# Minibinder variants against spore coat protein E

The target was spore coat protein E from Bacillales.

Target sequence: MTKAVIAKGKKRTESDVTLKPPNNPSSILGCWVINHTHHAKKVGKYIEVTGKFDVNVWYSHHDHSKTSVYSETVPYKDRIRLHYRDEPVSGQEEIIVNVVQHPNCTEALISECGEKFIIKVERELVAEVVGETKVCITVHPHQFEEEWSFKDESSSHHGHDHHNKATEDKHHEDKGKDSRPF

Starting binder sequence: MEELIRKLRRVLRRIRRASRRGEDTRDLIQQAQLIMFVLRRLGDPDDPELREVYEELKRVFEANGVYVHNPIVLPEDRDLDLLIRQILSSN

Structure prediction before any mutation:
């Protein structure tokens, strides 16, 4: 009758994101990732996490005479393999995804052709399945037997992410004039 | 330098206000990012005022889903004057 973590999985992902800005870049000024959202479903022994994030790249162009920002929403899908400690007792399971590391830009380069950004983005997710397990609590005067444990307790439940605002999925760029690149 | 910090603080206040009203904060976050790139290039990392505004930026950004631990590219020197003019001319 107790809800507990009955399965876990962890996945660290690094991927290249190729972006084509409207102007051939002269230099990259900075890159930050924002607006990470995600949801998950169980697929067999995997948790399938579907998410997205916005990549913002500041760059110069026209031979370093102008600056602009290029923004693009990047979708992703991760499959996180689960390792079960206990067999589920009931059919009701809750999926919790903890973001250990939000998608983060680790490298940004201009492609050899000079027309694109190549952005390396890293993320790390931990998936947990919470379900009902039976806790053997024996009330007797003399003896009892009890089997209730998670075998692999080295995993921590330290993911305290609260960034679940659902209203930040908007794209817009320049106001249509080069003099106002924001 | 002091003018850029004041501008950044103004933008951060605007982000907080827009967030409370449920308005889109994306353009303001981008503006704050740009100012912070310039401040990181120009500023003394030991300046207590710069550290304070950076911590404020982190809090405001995290409330909007922006992860700020590793900006990996800083403005090149040849682009700095263009960026500063752009930042200071915007309101």
């Amino acid at each position: 009758m107790t809800k507990a973590v009955i399965a876990k999985g962890k996945k660290r992902t690094e991927s290249d994101v190729t972006l084509k800005p409207p102007n051939n870049p002269s230099s990259i000024l900075g890159c930050w990732v924002i607006n990470h959202t995600h949801h998950a479903k169980k697929v067999g022994k995997y948790i399938e996490v579907t998410g997205k994030f916005d990549v913002n790249v500041w760059y110069s162009h026209h031979d370093h005479s102008k600056t602009s920002v290029y923004s693009e929403t990047v979708p992703y899908k991760d499959r996180i393999r689960l390792h079960y400690r206990d067999e589920p007792v009931s059919g009701q399971e809750e999926i919790i995804v903890n973001v250990v590391q939000h998608p983060n830009c680790t490298e940004a380069l201009i492609s050899e052709c000079g027309e694109k950004f190549i952005i390396k983005v890293e993320r790390e997710l931990v998936a947990e399945v919470v379900g009902e397990t039976k806790v053997c609590i024996t009330v007797h005067p003399h003896q009892f037997e009890e089997e209730w444990s998670f075998k692999d307790e080295s995993s921590s439940h330290h993911g305290h992410d609260h960034h679940n605002k659902a209203t930040e999925d908007k794209h817009h760029e320049d106001k249509g004039k080069d003099s106002r690149p924001f | 330098m002091e003018e850029l910090i004041r501008k950044l603080r103004r933008v951060l206040r605007r982000i907080r206000r827009a967030s409370r009203r449920g308005e889109d904060t994306r353009d303001l976050i981008q503006q704050a990012q740009l100012i912070m790139f310039v401040l990181r290039r120009l500023g003394d990392p030991d300046d207590p005022e710069l550290r304070e505004v950076y911590e404020e930026l982190k809090r405001v950004f995290e409330a909007n889903g922006v992860y700020v631990h590793n900006p990996i590219v800083l403005p090149e020197d040849r682009d700095l004057d263009l960026l500063i003019r752009q930042i200071l001319s915007s309101n």

All structures and outcomes here were predicted rather than measured, and real binding may differ.

## 1. Arginine 26 to alanine

Binder Arg26, in helix 2, formed a salt bridge with target Asp54. Changing it to alanine left predicted binding about the same, so the start remained the working design. Ala26 made no lasting contact, suggesting that the bridge was dispensable.

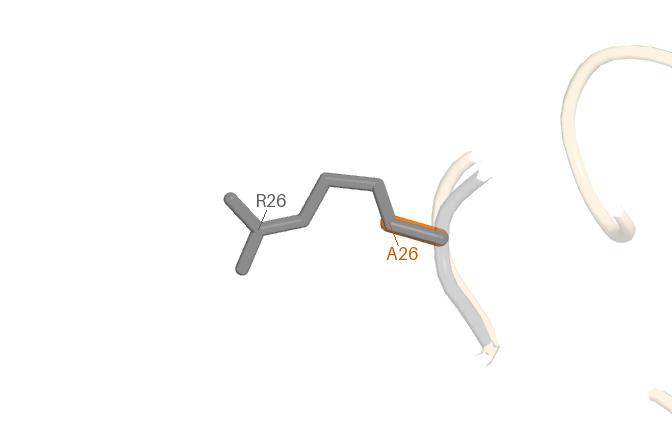
Arginine 26 to alanine, old side chain gray and new orange, with no target residue (blue in close-ups) near enough to draw. Only one of the repeated predictions is pictured each time, with dashes for its possible hydrogen bonds; the text counts only contacts that most of the models share.

## 2. Glutamine 33 to arginine

Binder Gln33, in helix 2, rested against target Trp32 and Trp58. With arginine, predicted affinity fell. The binder shifted, and Arg33 only grazed target Trp32, Ile34 and Phe182. A longer, charged side chain may fit this aromatic patch poorly.

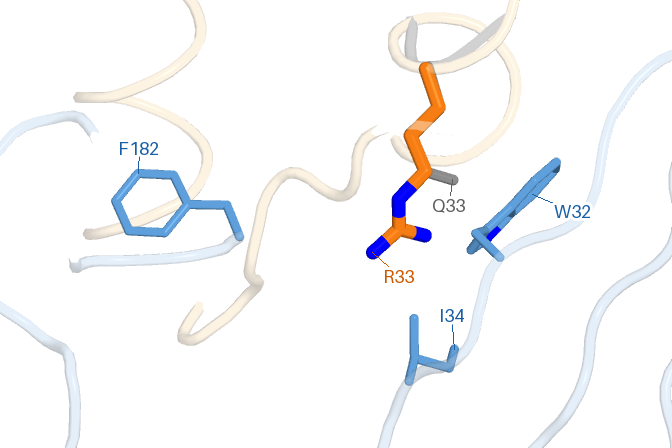
Glutamine 33 to arginine, with target Trp32, Ile34 and Phe182.

## 3. Aspartate 24 to tyrosine

Asp24, in a binder loop, had no persistent target contact. Tyrosine made little difference to predicted binding. Its ring found no partner either, probably because this position lay outside the interface.

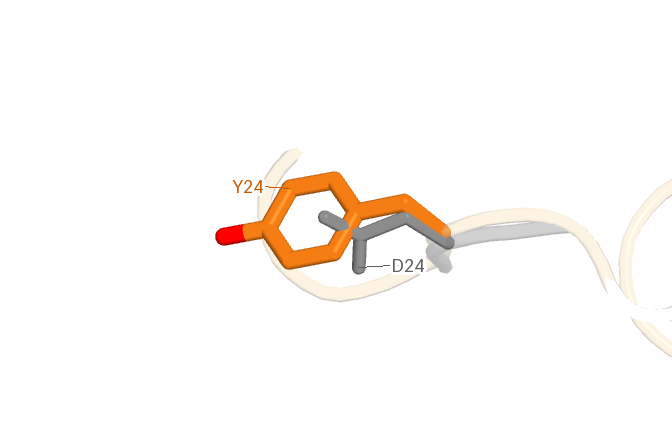
Aspartate 24 to tyrosine, with no target residue nearby.

## 4. Leucine 34 to glutamine and proline 75 to isoleucine

In the binder, Leu34 of helix 2 touched target Trp58, while loop residue Pro75 brushed target Leu29. The modelled interface improved greatly, and this mutant became the working design.

In the shifted pose, Gln34 still touched target Trp58, while Ile75 packed against target Leu29 and hydrogen-bonded with it, backbone to backbone. Proline lacks a backbone NH, so replacing it plausibly allowed this pairing, although neither change was tested alone.

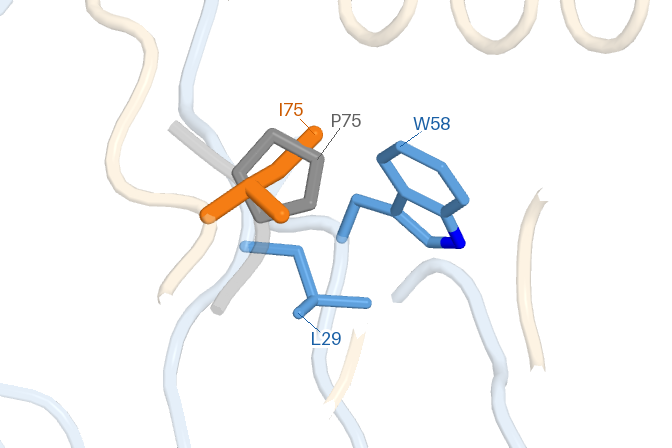
Proline 75 to isoleucine, with target Leu29 and Trp58.

## 5. Histidine 69 to phenylalanine

His69, in the binder's strand, paired with the backbone of target Val33 and touched target His102. Phenylalanine was predicted to weaken binding sharply. It contacted target Val33, Ile34 and His102, but its backbone hydrogen bond went to target Trp32 instead. Disturbed strand pairing may have contributed.

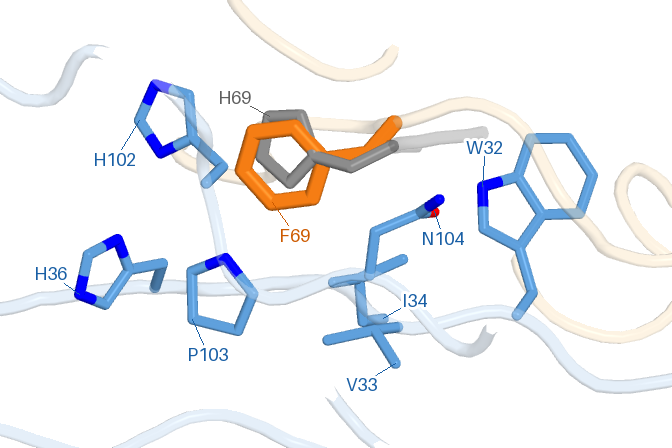
Histidine 69 to phenylalanine, with target Trp32, Val33, Ile34 and His102.

## 6. Glutamine 34 to tyrosine and histidine 69 to asparagine

Binder Gln34 lay against target Trp58, and binder His69 paired with target Val33. Predicted affinity fell steeply for the double mutant. Tyr34 kept the tryptophan contact and hydrogen-bonded to target Thr67, while Asn69 bonded to the backbone of target His102 and Pro103. These bonds apparently could not make up for the lost strand pairing.

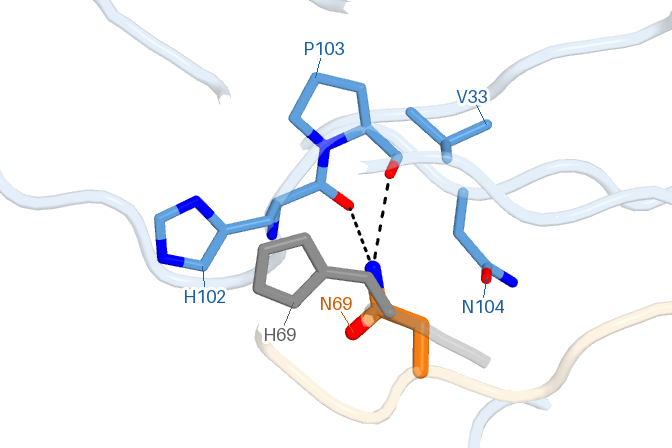
Histidine 69 to asparagine, with target Val33, His102, Pro103 and Asn104.

## 7. Proline 45 to tryptophan and isoleucine 75 to leucine

Binder loop residues Pro45 and Ile75 touched target Phe182 and Leu29, respectively. With both changed, the modelled interface deteriorated. Leu75 preserved isoleucine's packing and backbone bond, whereas Trp45 met target Pro181 instead. A bulky ring replacing a rigid proline may have disturbed that loop, but the changes were not separated.

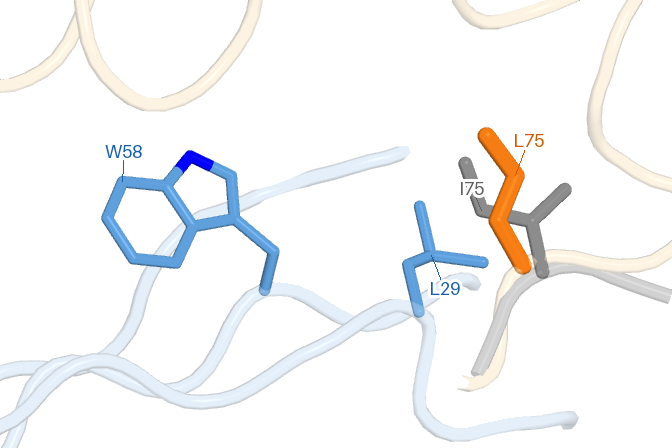
Isoleucine 75 to leucine, with target Leu29 and Trp58.

## 8. Histidine 69 to glutamine and arginine 78 to tyrosine

Binder His69 paired with target Val33, and binder Arg78, in helix 4, leaned on target His64. The mutant's predicted binding was much weaker. Gln69 traded the pairing for a backbone hydrogen bond to target Asn104. Tyr78 lay against target Leu29, Ser60, His64 and Thr67 and bonded to the His64 backbone. Either the lost pairing or the added ring could have been responsible.

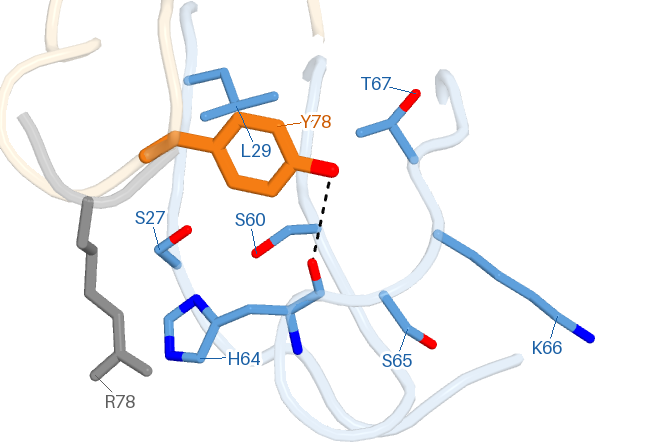
Arginine 78 to tyrosine, with target Leu29, Ser60, His64 and Thr67.

## 9. Proline 71 to phenylalanine

Pro71, in the binder's strand, sat against target Trp32. Predicted affinity rose with phenylalanine, and the change joined the working design.

Phe71 touched the same tryptophan, while binder Gln33 gained hydrogen bonds to target Asn56 and Trp58. The aromatic ring probably covered Trp32 better, and removing proline may have let the strand settle into a more regular shape.

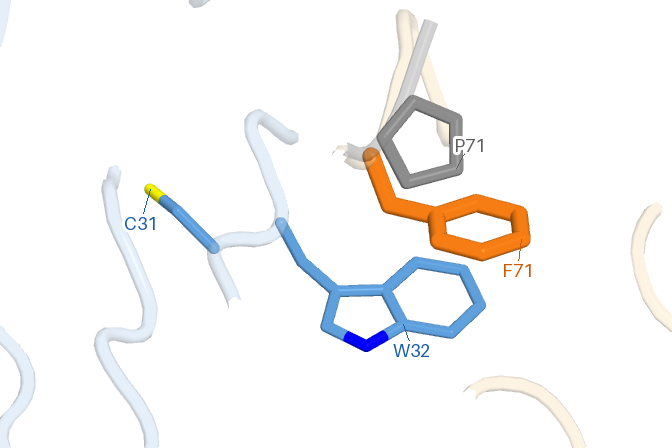
Proline 71 to phenylalanine, with target Cys31 and Trp32.

## 10. Histidine 69 to aspartate

Binder His69 now touched target Val33, Ile34, His36 and His102, and hydrogen-bonded to the target backbone at Val33, Asn35 and His36. Aspartate was predicted to weaken binding. It held no stable contact, perhaps because a short, charged group could neither fill the site nor donate histidine's side-chain hydrogen bonds.

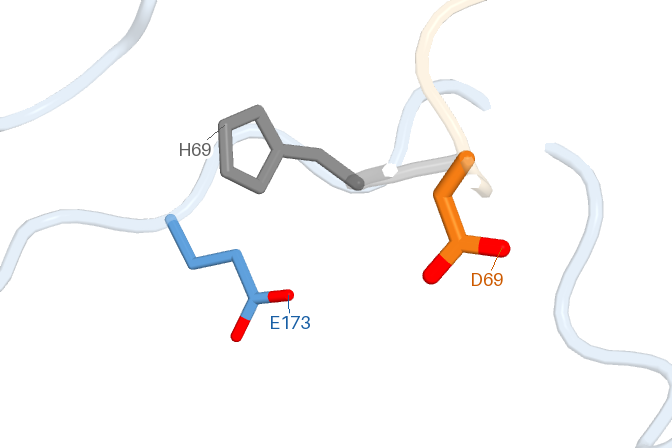
Histidine 69 to aspartate, with target Glu173.

## 11. Methionine 36 to phenylalanine and leucine 74 to asparagine

Binder Met36, in helix 2, touched target Trp32, and binder loop residue Leu74 nestled against target Ile28 and Ala108. Changing both lowered predicted affinity. Phe36 contacted target Phe182 instead, while Asn74 kept a backbone bond with target Leu29 but lost Ala108. Either change could have reduced hydrophobic packing.

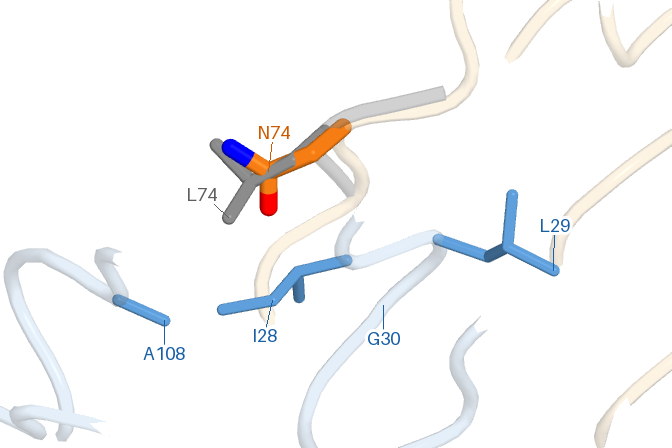
Leucine 74 to asparagine, with target Ile28, Leu29 and Ala108.

## 12. Leucine 74 to methionine and arginine 78 to asparagine

Binder Leu74 touched target Ile28 and Ala108, and binder Arg78 hydrogen-bonded to target His64. Predicted binding hardly moved, and neither change was kept. Met74, also nonpolar, reproduced leucine's contacts. Asn78 only skimmed the histidine, suggesting that arginine's bond mattered little.

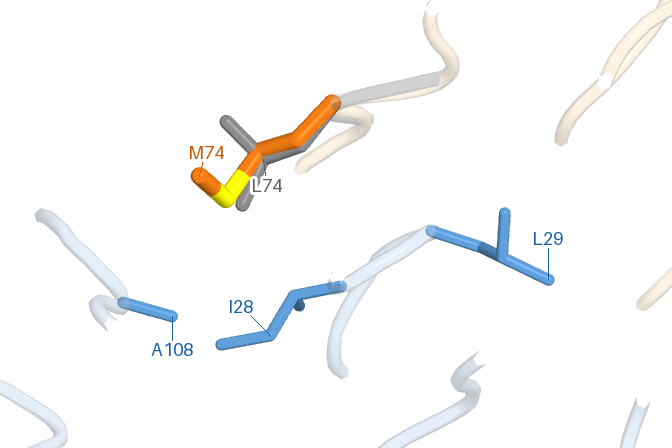
Leucine 74 to methionine, with target Ile28, Leu29 and Ala108.

## 13. Arginine 78 to tyrosine

Binder Arg78, which touched and hydrogen-bonded to target His64, was changed alone. The modelled interface deteriorated severely. Tyr78 kept the contact without the bond, and binder Gln30 and Gln33 both lost target Trp58. Since asparagine had been tolerated, the rigid ring's bulk seemed a likelier cause than the missing bond.

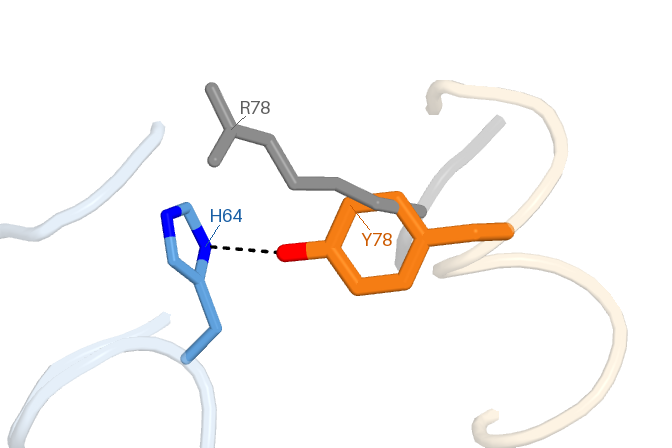
Arginine 78 to tyrosine, with target His64.

## 14. Phenylalanine 37 to isoleucine and histidine 69 to glutamine

Binder Phe37, in helix 2, spanned target Gly30, Cys31, Trp32 and Trp58, while binder His69 gripped the target from Val33 to His36. Predicted binding was weaker after the changes. Ile37 reached only target Trp58, and Gln69 made just glancing contacts, including target His102. Both losses plausibly contributed.

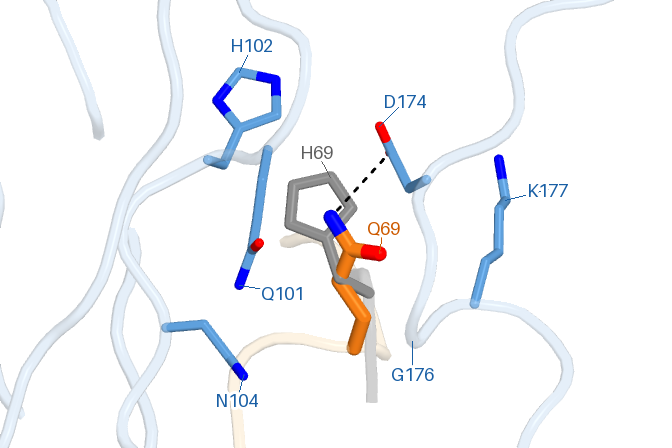
Histidine 69 to glutamine, with target His102, Asp174 and Gly176.

## 15. Histidine 69 to threonine

Binder His69 bonded to the target backbone at Val33, Asn35 and His36. With threonine in its place, predicted affinity fell. Thr69 still paired with target Val33 and touched His102, but lost Ile34, Asn35 and His36. Strand pairing alone therefore seemed insufficient without histidine's reach.

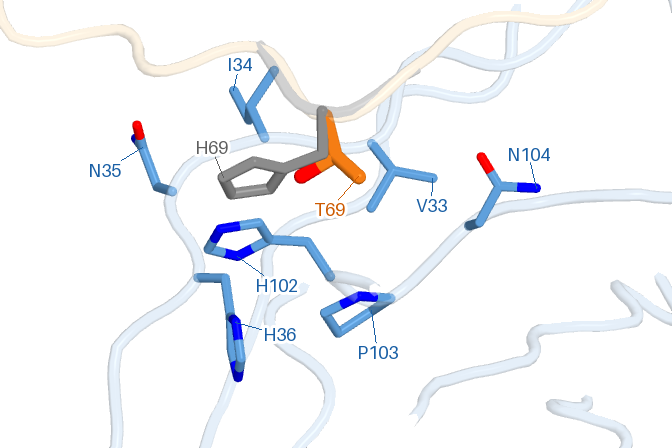
Histidine 69 to threonine, with target Val33 through His36 and His102.

## 16. Arginine 78 to serine

Serine replaced binder Arg78, a hydrogen-bond partner of target His64. Predicted affinity stayed about level, and the working design kept arginine. Ser78 scarcely reached the histidine, again suggesting that this contact was optional.

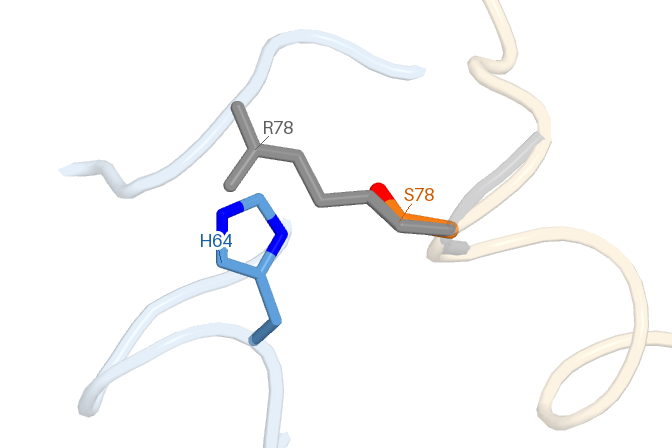
Arginine 78 to serine, with target His64.

## 17. Histidine 69 to tyrosine

Binder His69 lay among target Val33, Ile34, His36 and His102. The modelled interface deteriorated with tyrosine. The larger ring touched target Ile34, Asn35, His36 and His102, but of the hydrogen bonds only that to the His36 backbone survived. Histidine's combination of size and polarity apparently fitted better.

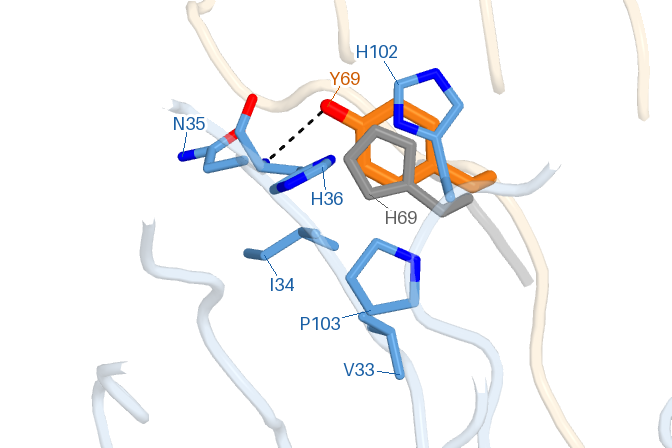
Histidine 69 to tyrosine, with target Val33 through His36 and His102.

## 18. Phenylalanine 71 to tyrosine and isoleucine 72 to tyrosine

In the binder's strand, Phe71 touched target Trp32, while Ile72 paired with target Cys31 and touched target Cys105 and Glu107. Together, the changes were predicted to weaken binding. Those contacts persisted, and Tyr72 added a hydrogen bond to the target Thr106 backbone. However, binder Phe61 lost target Trp32, and binder Asn70 lost its bond to target Cys105. The contacts did not settle which change was responsible.

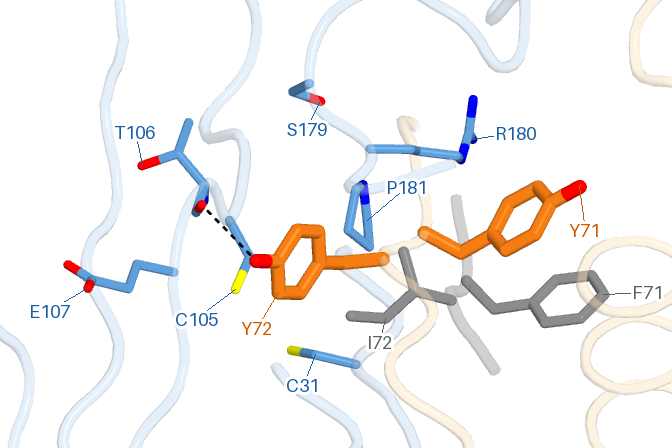
Phenylalanine 71 and isoleucine 72 to tyrosine, with target Cys31, Cys105, Thr106 and Glu107.

## The best design

Mutant 9 ranked highest, carrying leucine 34 to glutamine, proline 75 to isoleucine and proline 71 to phenylalanine. Its interface was modelled with confidence, and its predicted binding was much stronger than the start's.

Final sequence: MEELIRKLRRVLRRIRRASRRGEDTRDLIQQAQQIMFVLRRLGDPDDPELREVYEELKRVFEANGVYVHNFIVLIEDRDLDLLIRQILSSN

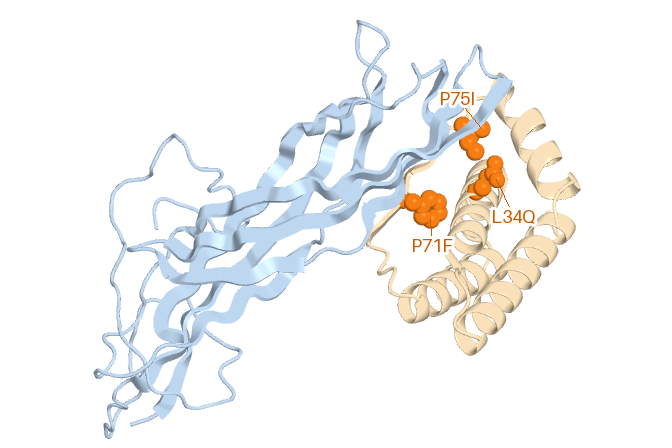
The final complex, target pale blue and binder pale orange, with side chains that differ from the start as orange spheres.

## What the target wants from a binder

The predictions favored an extended binder segment pairing with the target backbone: Tyr67 with target Asn35, His69 and Asn70 with target Val33, Ile72 with target Cys31, and Leu74 and Ile75 with target Leu29. Histidine suited binder position 69 best, apparently by combining packing with hydrogen bonds, and every mutant replacing it fared worse.

They also favored covering target Trp32 with nonpolar and aromatic side chains, including binder Met36, Phe37, Phe61 and Phe71, and meeting target Trp58 with Phe37 and neutral glutamines at binder positions 30, 33 and 34. Leucine or methionine fitted binder position 74, and isoleucine fitted 75.

In the binder, the predictions argued against proline at 71 and probably 75, arginine at 33, and tyrosine at 78, where small polar residues were tolerated.